# Fitting an antibody to a charged helical surface of an AsnC family protein

A surface that mixes carboxylates with exposed hydrocarbon poses an awkward chemical problem. A binder has to cover the greasy side chains while finding polar partners for the charges it takes out of water. This site on an AsnC family protein from Salipiger, formed by helices and the neighbouring loops and strands, was such a surface, and the binder was an antibody Fv.

Target sequence: MTTCVFVQIRCTPGTTYKVAEDIALKEIHSELYSTSGEWDLLVKLYIPDDADIGHYINENLADVKHIERTLTTLTFKAF

Starting design: VH: EVQLLESGGGLVQPGGSLRLSCAASGFTFGANPMSWVRQAPGKGLEWVSAIIWFTGSSYYADSVKGRFTISRDNSKNTLYLQMNSLRAEDTAVYYCAKKDRGPKYWGQGTLVTVSS VL: DIQMTQSPSSLSASVGDRVTITCRASQSVRYYLNWYQQKPGKAPKLLIYAAKNLSSGVPSRFSGSGSGTDFTLTISSLQPEDFATYYCQQHYDPDNRTFGQGTKVEIK

Predicted complex (target, then binder):
């Protein structure tokens, strides 16, 4: 079983496409978008239920340069 | 519907060159990473190369680094693999694939035979 | 290079059987592990991505488990159309995206 999670990412100015490339190479996301407003990228993930969600996200993003901050949103039910 | 069609395979001598083409339709060609995977006759799958469309960054297996070049022409919706300094061990069916969390959509393949 | 070893190399099973295929990495690939199905004369088809996530359009009888070095593909009730060769692939290293050698599943 897996849990659906959204991660919003703020990138250093001018680096959004490089950050997106580094995430795309991991091939773990369901969807990846560039976005307007205060966030630059939106990542949809399905995380295995036996994984620590925070650890899973940190491990996959720790080696990605140019990330200034992230916001992770857990989901509970899809309608 | 996503469709991928490889072409350009054939018989070539060792040390020779070929350029493979992959004609793509049914999606925005530049929106997703694309790759080449090969399969020697009667053998398993081997990843060859990938390209990230929005940066143009290219990645290669060690076995082909320096000899093969992946590229694309977005105006023709075509992915290319330029293969130089071909060796007998490059003999395989070559597939192009469109990634969507791994290579998900694949062409039918084009055979490359490298022999004297 | 990260080596991927599949077990068994081949198996025969009856329709309705539970089939388990394993894949072992020579070092941790975390969750960067895909499973593919290839039928004779056809291009491969993605079944599972990120070790456990079912690709869209893949029947729910397929499931993946594991992380790190040990991974399993399970078919809960084997169907006649599941006759194929199955491959795991790691992509932890972007320049070394190795496949396992394959597991051939034959229907008795």
């Amino acid at each position: 079983m897996t849990t659906c999670v959204f991660v919003q990412i703020r990138c250093t100015p001018g680096t959004t496409y490089k950050v997106a490339e580094d995430i795309a190479l991991k091939e773990i996301h369901s969807e990846l978008y560039s976005t307007s407003g205060e966030w630059d990228l939106l990542v949809k993930l399905y995380i295995p239920d036996d994984a620590d969600i925070g650890h899973y996200i940190n491990e996959n993003l720790a080696d990605v340069k140019h990330i200034e901050r992230t916001l992770t949103t857990l989901t509970f039910k899809a309608f | 519907e996503v469709q991928l069609l490889e072409s350009g395979g054939g018989l070539v001598q060792p040390g020779g060159s070929l350029r493979l083409s992959c004609a793509a339709s049914g999606f925005t060609f530049g929106a997703n990473p694309m790759s080449w995977v090969r399969q020697a006759p009667g053998k398993g799958l081997e990843w060859v190369s990938a390209i990230i469309w929005f940066t143009g960054s290219s990645y290669y297996a060690d076995s082909v680094k320096g000899r093969f070049t992946i590229s694309r022409d977005n105006s023709k919706n075509t992915l290319y693999l330029q293969m130089n300094s071909l060796r007998a061990e490059d003999t395989a069916v070559y597939y192009c694939a469109k990634k969507d969390r791994g290579p998900k959509y694949w062409g039918q393949g084009t055979l490359v035979t490298v022999s004297s | 290079d990260i080596q991927m070893t599949q077990s068994p190399s081949s198996l025969s099973a009856s329709v309705g059987d539970r089939v388990t295929i394993t894949c072992r990495a020579s070092q941790s690939v975390r969750y960067y592990l895909n499973w593919y199905q290839q039928k004779p004369g056809k291009a491969p088809k993605l079944l599972i991505y990120a070790a456990k996530n079912l690709s869209s359009g893949v029947p729910s009888r397929f499931s993946g488990s594991g992380s790190g070095t040990d991974f399993t593909l399970t078919i809960s009730s084997l169907q006649p159309e599941d006759f194929a060769t199955y491959y795991c692939q790691q992509h932890y290293d972007p320049d070394n995206r190795t496949f396992g050698q394959g597991t051939k599943v034959e229907i008795k």

All structures and effects on binding here were computed, judged from a predicted interface rather than measured. In each round, a script made replacements in the reference, meaning the best design so far. Numbering is sequential along each chain and follows no antibody scheme. Binder residues are marked heavy or light, and all others belong to the target.

## 1. Light Y31L/A50V

Light Y31L/A50V pushed predicted binding upward and gave a new reference. In CDR-L2, the valine kept the alanine's contact with target I28 and also reached Y56. In CDR-L1, the tyrosine had rested on Y56, whereas the leucine lay against E59. The pair probably fitted the hydrophobic I28 and Y56 patch better, although neither replacement could be credited alone.

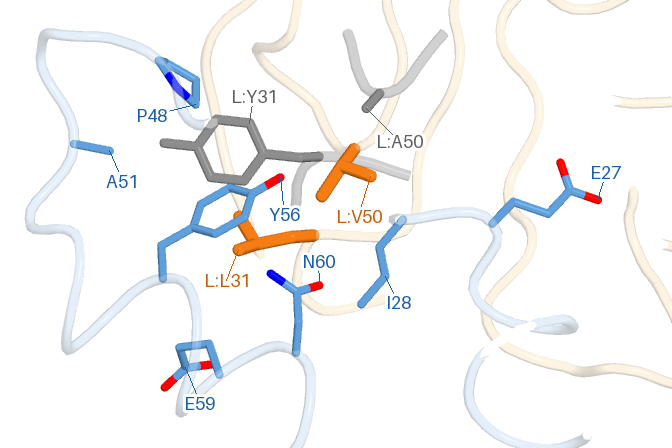
Light Y31L/A50V near target I28, Y56 and E59, with old side chains gray, new ones orange and target residues blue. Only one of the repeated predictions is pictured each time, with dashes for its possible hydrogen bonds; the text goes by what most predictions agree on, which may be fewer bonds.

## 2. Heavy S57P/Y59T

The computed verdict on heavy S57P/Y59T was a severe setback. Both original CDR-H2 residues had hydrogen-bonded to target E21, and the tyrosine also covered L25. The variant could not be placed reliably, so its contacts were unknown. Proline has no hydroxyl and threonine is much shorter than tyrosine, which plausibly left E21 short of partners.

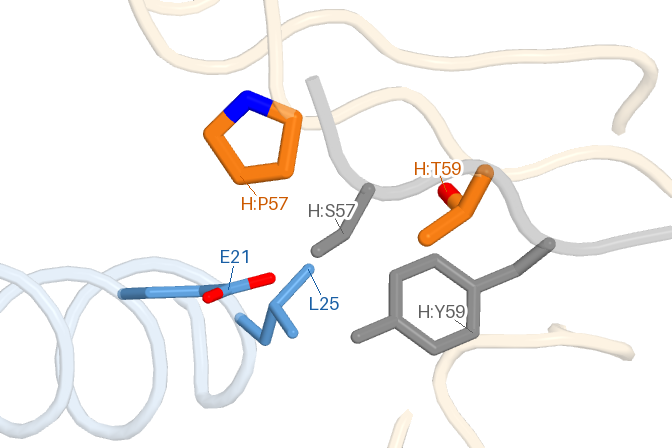
Heavy S57P/Y59T with target E21 and L25.

## 3. Heavy I52V

With heavy I52V, the modelled binder outperformed the reference and took its place. Valine touched target E21 and L25 as isoleucine had. Nearby, heavy P33 gained contact with L25, while light Y32 lost its hydrogen bond to K26. Trimming one carbon may have let the heavy loops settle closer to the helix.

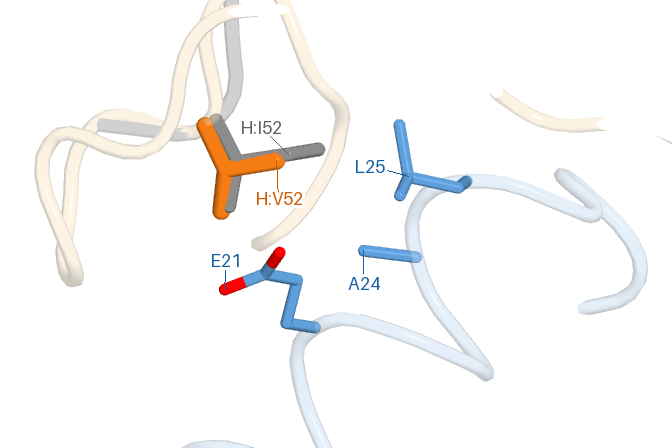
Heavy I52V beside target E21, A24 and L25.

## 4. Heavy T55K

When heavy T55K was introduced, the predicted complex was weaker. Threonine had nestled against target Y17 and E21 and hydrogen-bonded to the latter. Lysine formed a salt bridge with E21 but left Y17, and heavy F54 lost A24. A flexible ion pair apparently did not repay the loss of a compact fit, and the threonine stayed.

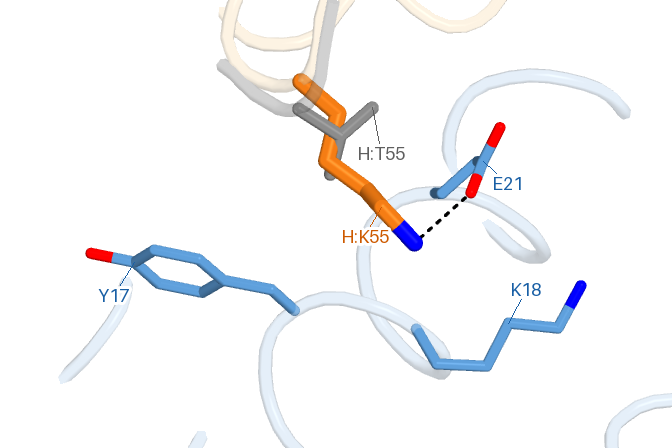
Heavy T55K with target Y17, K18 and E21.

## 5. Light L31G

Swapping in light L31G left a weaker binder in the model. The leucine, by now resting on target Y56, gave way to a glycine with no lasting contact. Neighbours gained hydrogen bonds, but light R30 lost its salt bridge to E59. A side chain here probably both covered the helix and steadied the loop.

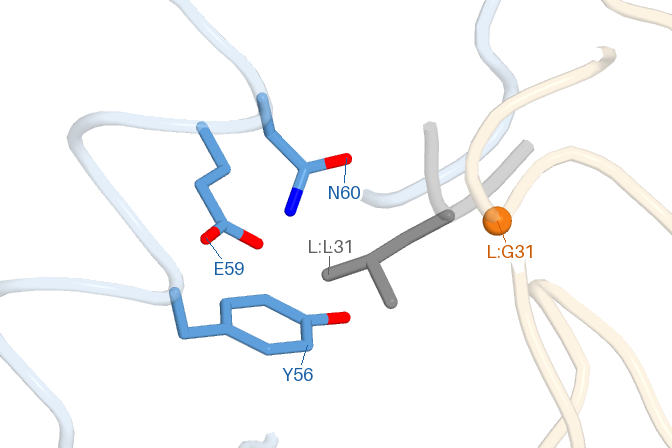
Light L31G near target Y56, E59 and N60.

## 6. Light Y92S

Light Y92S was modelled next, and it appeared to impair binding. This CDR-L3 tyrosine had lain against target D63 and hydrogen-bonded to it. Serine held no stable contact, presumably because its hydroxyl could not reach as far, and the salt bridge from light R30 to E59 also went.

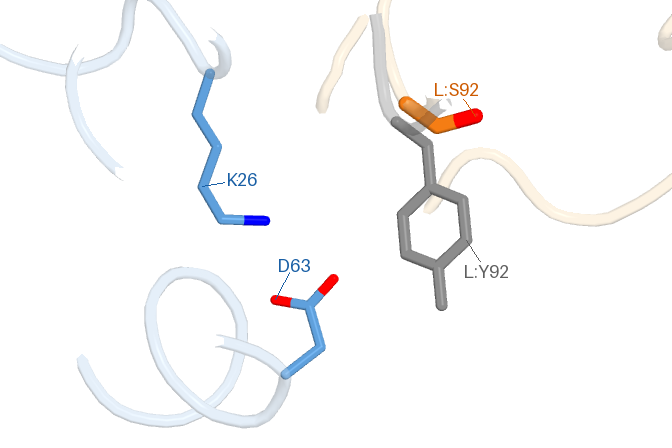
Light Y92S with target K26 and D63.

## 7. Light R30S/V50A

Light R30S/V50A drove predicted binding sharply downward. Arginine had formed salt bridges with target E59 and D63, whereas serine only grazed E59. Alanine kept I28 but gave up Y56. Charge pairing and hydrophobic cover were lost together, so their costs could not be separated.

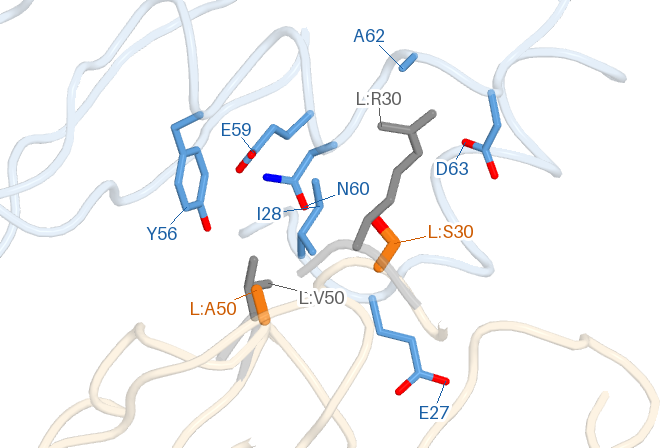
Light R30S/V50A near target I28, Y56, E59 and D63.

## 8. Heavy P33L/K99L

For heavy P33L/K99L, the prediction was a large setback. The CDR-H1 proline had sat on target A24 and L25, while the CDR-H3 lysine only brushed E27 and H29. Both leucines ended up against E27, which lost its salt bridge to heavy K104. Crowding a carboxylate with hydrocarbon was a likely cost, as was leaving the nonpolar face of the helix.

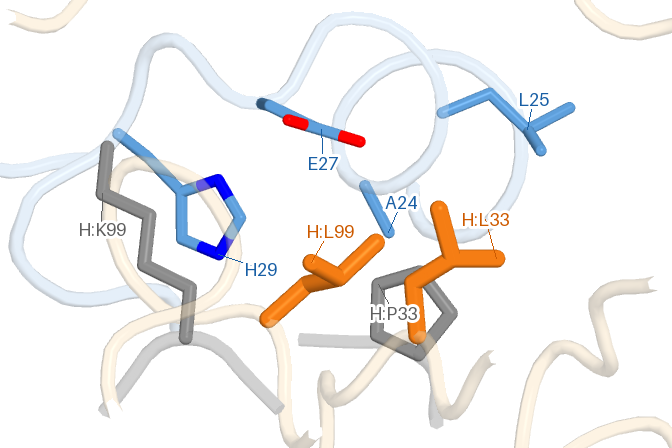
Heavy P33L/K99L with target A24, L25, E27 and H29.

## 9. Heavy R101G

Carrying heavy R101G, the binder underperformed the reference in the calculation. Arginine had lain along target E31, and glycine merely skimmed H29. The salt bridge from heavy K104 to E27 and the contact of heavy P33 with L25 also disappeared, suggesting that a looser CDR-H3 disturbed its surroundings.

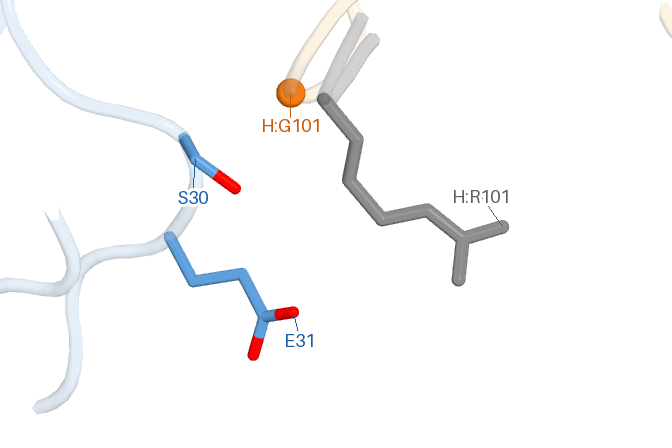
Heavy R101G beside target S30 and E31.

## 10. Heavy T55H

Once heavy T55H was in place, the computed complex was much weaker. Histidine kept none of the threonine's hold on target Y17 and E21 and found no steady partner. Heavy A31, N32 and P33 also lost contacts while CDR-H3 gained others, as though accommodating the ring unsettled the heavy chain's fit.

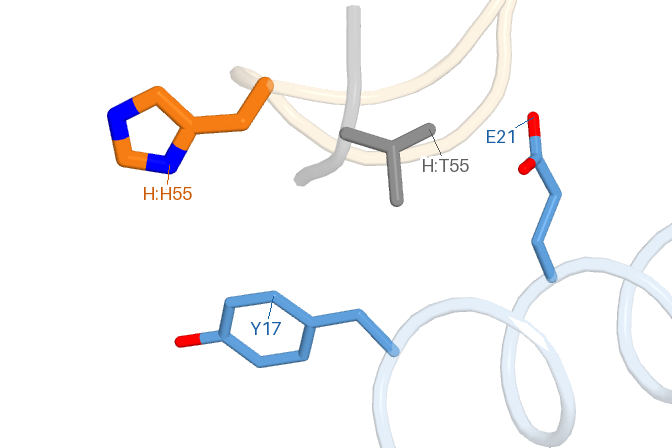
Heavy T55H with target Y17 and E21.

## 11. Heavy A31P

Putting in heavy A31P made the Fv a weaker predicted binder. Proline kept the alanine's contact with target L32 and added A20, but heavy F54 lost A24 and heavy R101 lost E31. The rigid ring may have gained its local contact at the expense of the adjacent loops.

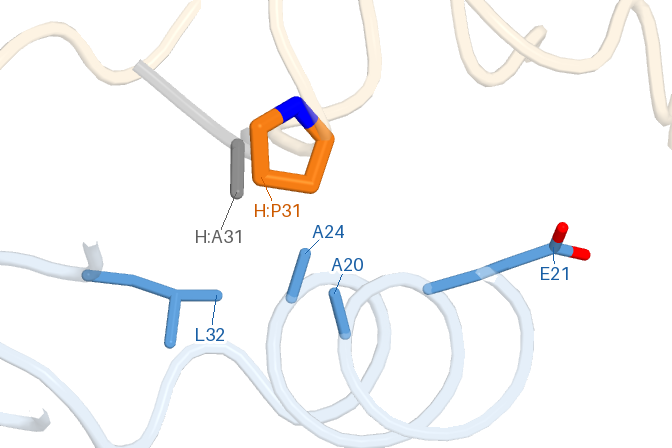
Heavy A31P near target A20, A24 and L32, with the old binder laid onto the new pose.

## 12. Heavy T55Y

As modelled, heavy T55Y appeared to impair binding severely. Tyrosine reached target Y17 and K18 but abandoned E21, including the threonine's hydrogen bond. Lysine, histidine and tyrosine had all fallen short, which pointed to a position suited to a small hydrogen-bond donor.

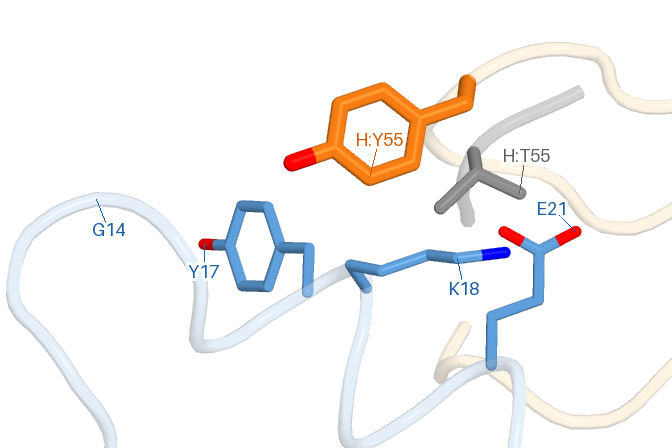
Heavy T55Y among target G14, Y17, K18 and E21.

## 13. Heavy F54Q and light N53Y

Heavy F54Q with light N53Y sent expected binding far downward. Phenylalanine had spread across target Y17, A20, E21 and A24, where glutamine made no persistent contact. On the light chain, tyrosine touched P48, A51 and Y56 but lacked the asparagine's hydrogen bond to Y56. The binder also shifted on the target. Losing the aromatic cover on the helix was a plausible cause, though it was not isolated.

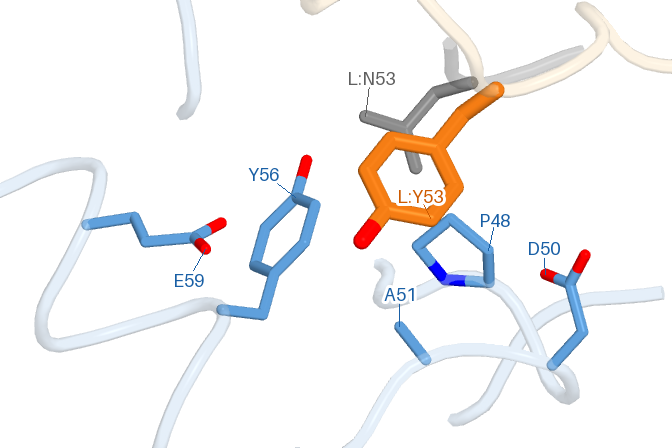
Light N53Y near target P48, A51 and Y56, with the old binder laid onto the new pose.

## 14. Heavy K99R and light K52L

Heavy K99R with light K52L amounted to a predicted improvement, and both were carried forward. Where lysine had scarcely met the target, arginine hydrogen-bonded to the backbone of E27 and H29, a task suited to its broad guanidinium group. Light L52 exchanged a salt bridge with D50 for nonpolar contact with P48 and Y56. Exposed salt bridges are often worth little, but either replacement could have supplied the gain.

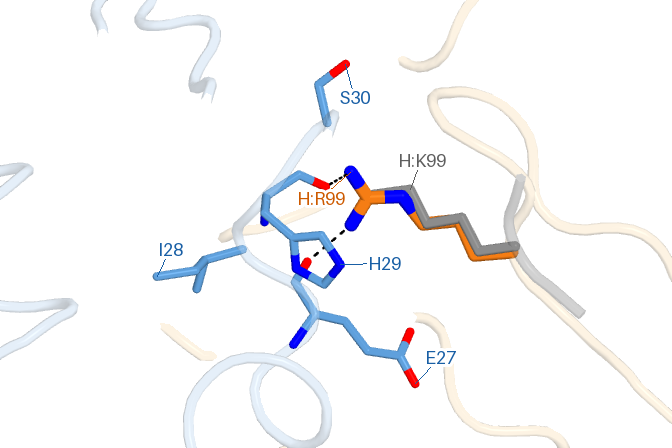
Heavy K99R beside target E27, I28, H29 and S30.

## 15. Heavy S57T and light R30S

With heavy S57T and light R30S, the modelled binder fell far below the reference. Threonine preserved the hydrogen bond to target E21 and added some packing. Light S30 hydrogen-bonded to E59, but the arginine's salt bridges to E59 and D63 were gone. The lost charge was the likelier cause, as it was shared with round 7, although heavy S57T could not be cleared.

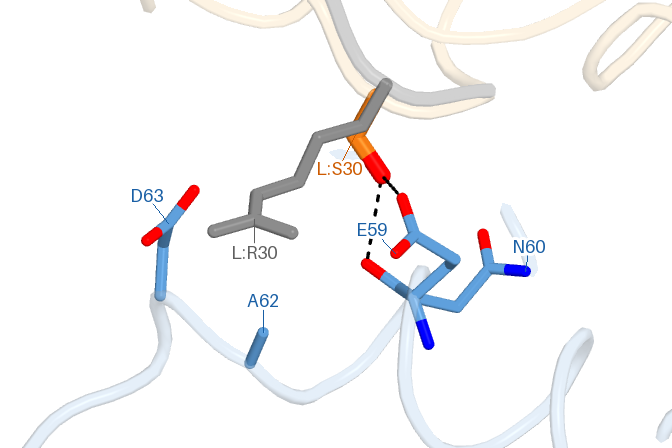
Light R30S with target E59, N60, A62 and D63.

## 16. Heavy R99F and light N53T

Introducing heavy R99F with light N53T weakened the predicted complex. Phenylalanine lay against target E27 and H29 but could not donate the arginine's hydrogen bonds to their backbone. Threonine reproduced the asparagine's contact with P48 and its bond to Y56, so the loss more probably arose on the heavy chain.

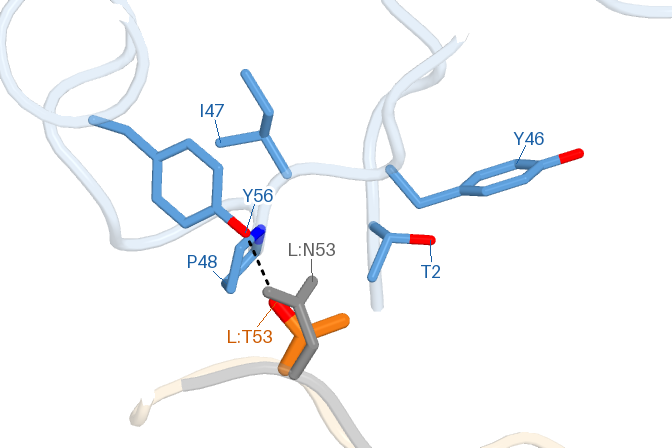
Light N53T near target Y46, P48 and Y56.

## 17. Light R30Y

The replacement light R30Y left a binder expected to hold the target less well. Tyrosine touched only A62, giving up the arginine's salt bridges to E59 and D63. Made alone, this change supported the inference that this acidic patch favored a long, positively charged partner.

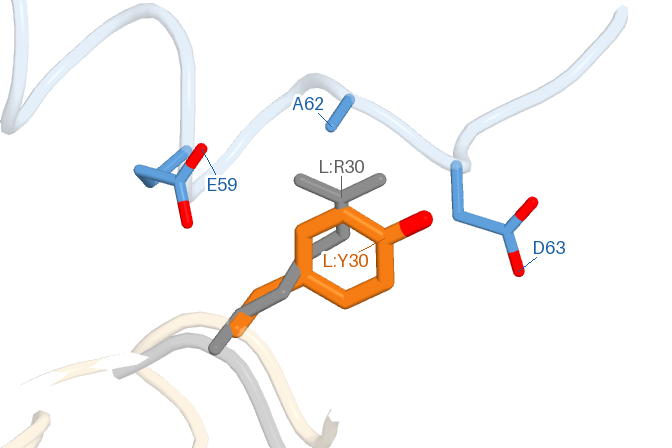
Light R30Y with target E59, A62 and D63.

## 18. Light H91L

In the model, light H91L appeared to enhance binding, and it was kept. The CDR-L3 histidine had by then only a glancing contact with target L25 and E27. Leucine settled against K26 and E27, and light Y92 gained a backbone hydrogen bond to K26. A better fit along the aliphatic stems of these charged residues seemingly outweighed losses elsewhere, including the bond from heavy R99 to H29.

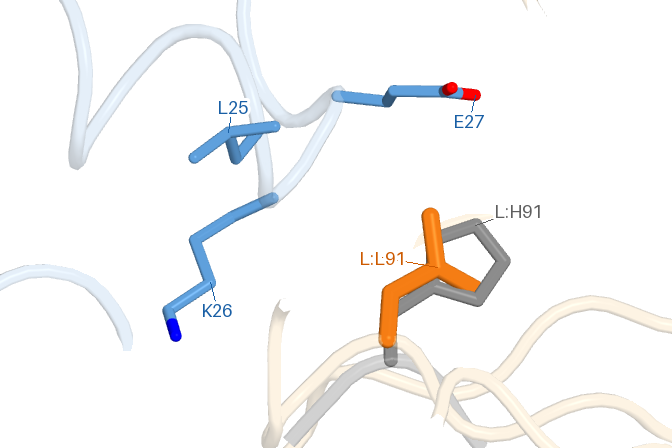
Light H91L beside target L25, K26 and E27.

## The final design and what the target favors

The best design came from round 18 and carried heavy I52V/K99R and light Y31L/A50V/K52L/H91L. Its predicted binding was far better than that of the start, and its interface was modelled with confidence.

Final design: VH: EVQLLESGGGLVQPGGSLRLSCAASGFTFGANPMSWVRQAPGKGLEWVSAIVWFTGSSYYADSVKGRFTISRDNSKNTLYLQMNSLRAEDTAVYYCAKRDRGPKYWGQGTLVTVSS VL: DIQMTQSPSSLSASVGDRVTITCRASQSVRLYLNWYQQKPGKAPKLLIYVALNLSSGVPSRFSGSGSGTDFTLTISSLQPEDFATYYCQQLYDPDNRTFGQGTKVEIK

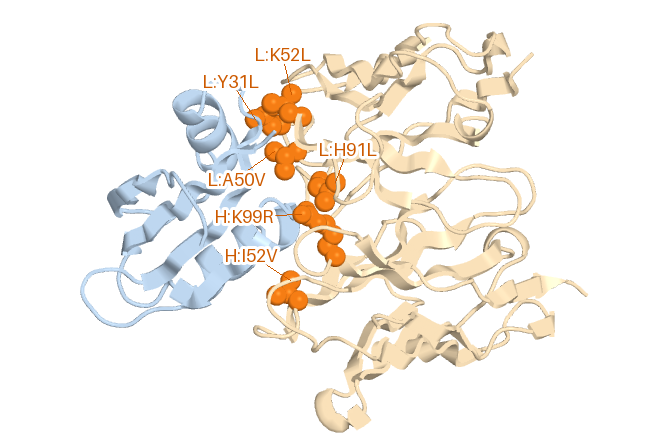
The whole final complex, with the target pale blue, the binder pale orange and side chains that differ from the start as orange spheres.

The predictions favored giving the target's central acids well-placed polar partners. E21 took the hydroxyls of heavy T55, S57 and Y59. E27 paired with heavy K104 and light R97, while heavy R99 held its backbone. E59 and D63 suited light R30, with light Y92 also reaching D63. Beside these, heavy R101 supplied a long side chain against E31.

Between the charges, the models preferred closely fitted nonpolar residues. Heavy P33, V52 and the aromatic F54 covered the helix around A24 and L25. Light L31, V50 and L52 gathered around Y56, and light L91 lay along K26 and E27 with the salt bridges to E27 intact.

The predictions argued against bulk at heavy 55, proline at heavy 31, loss of the charge at light 30, and cutting back light 31, light 92 or heavy 101. Less directly, paired replacements warned against removing the donors around E21, the ring at heavy 54 or the polar head at heavy 99. Overall, they favored modest aliphatic adjustments that left the target's central acids with their partners.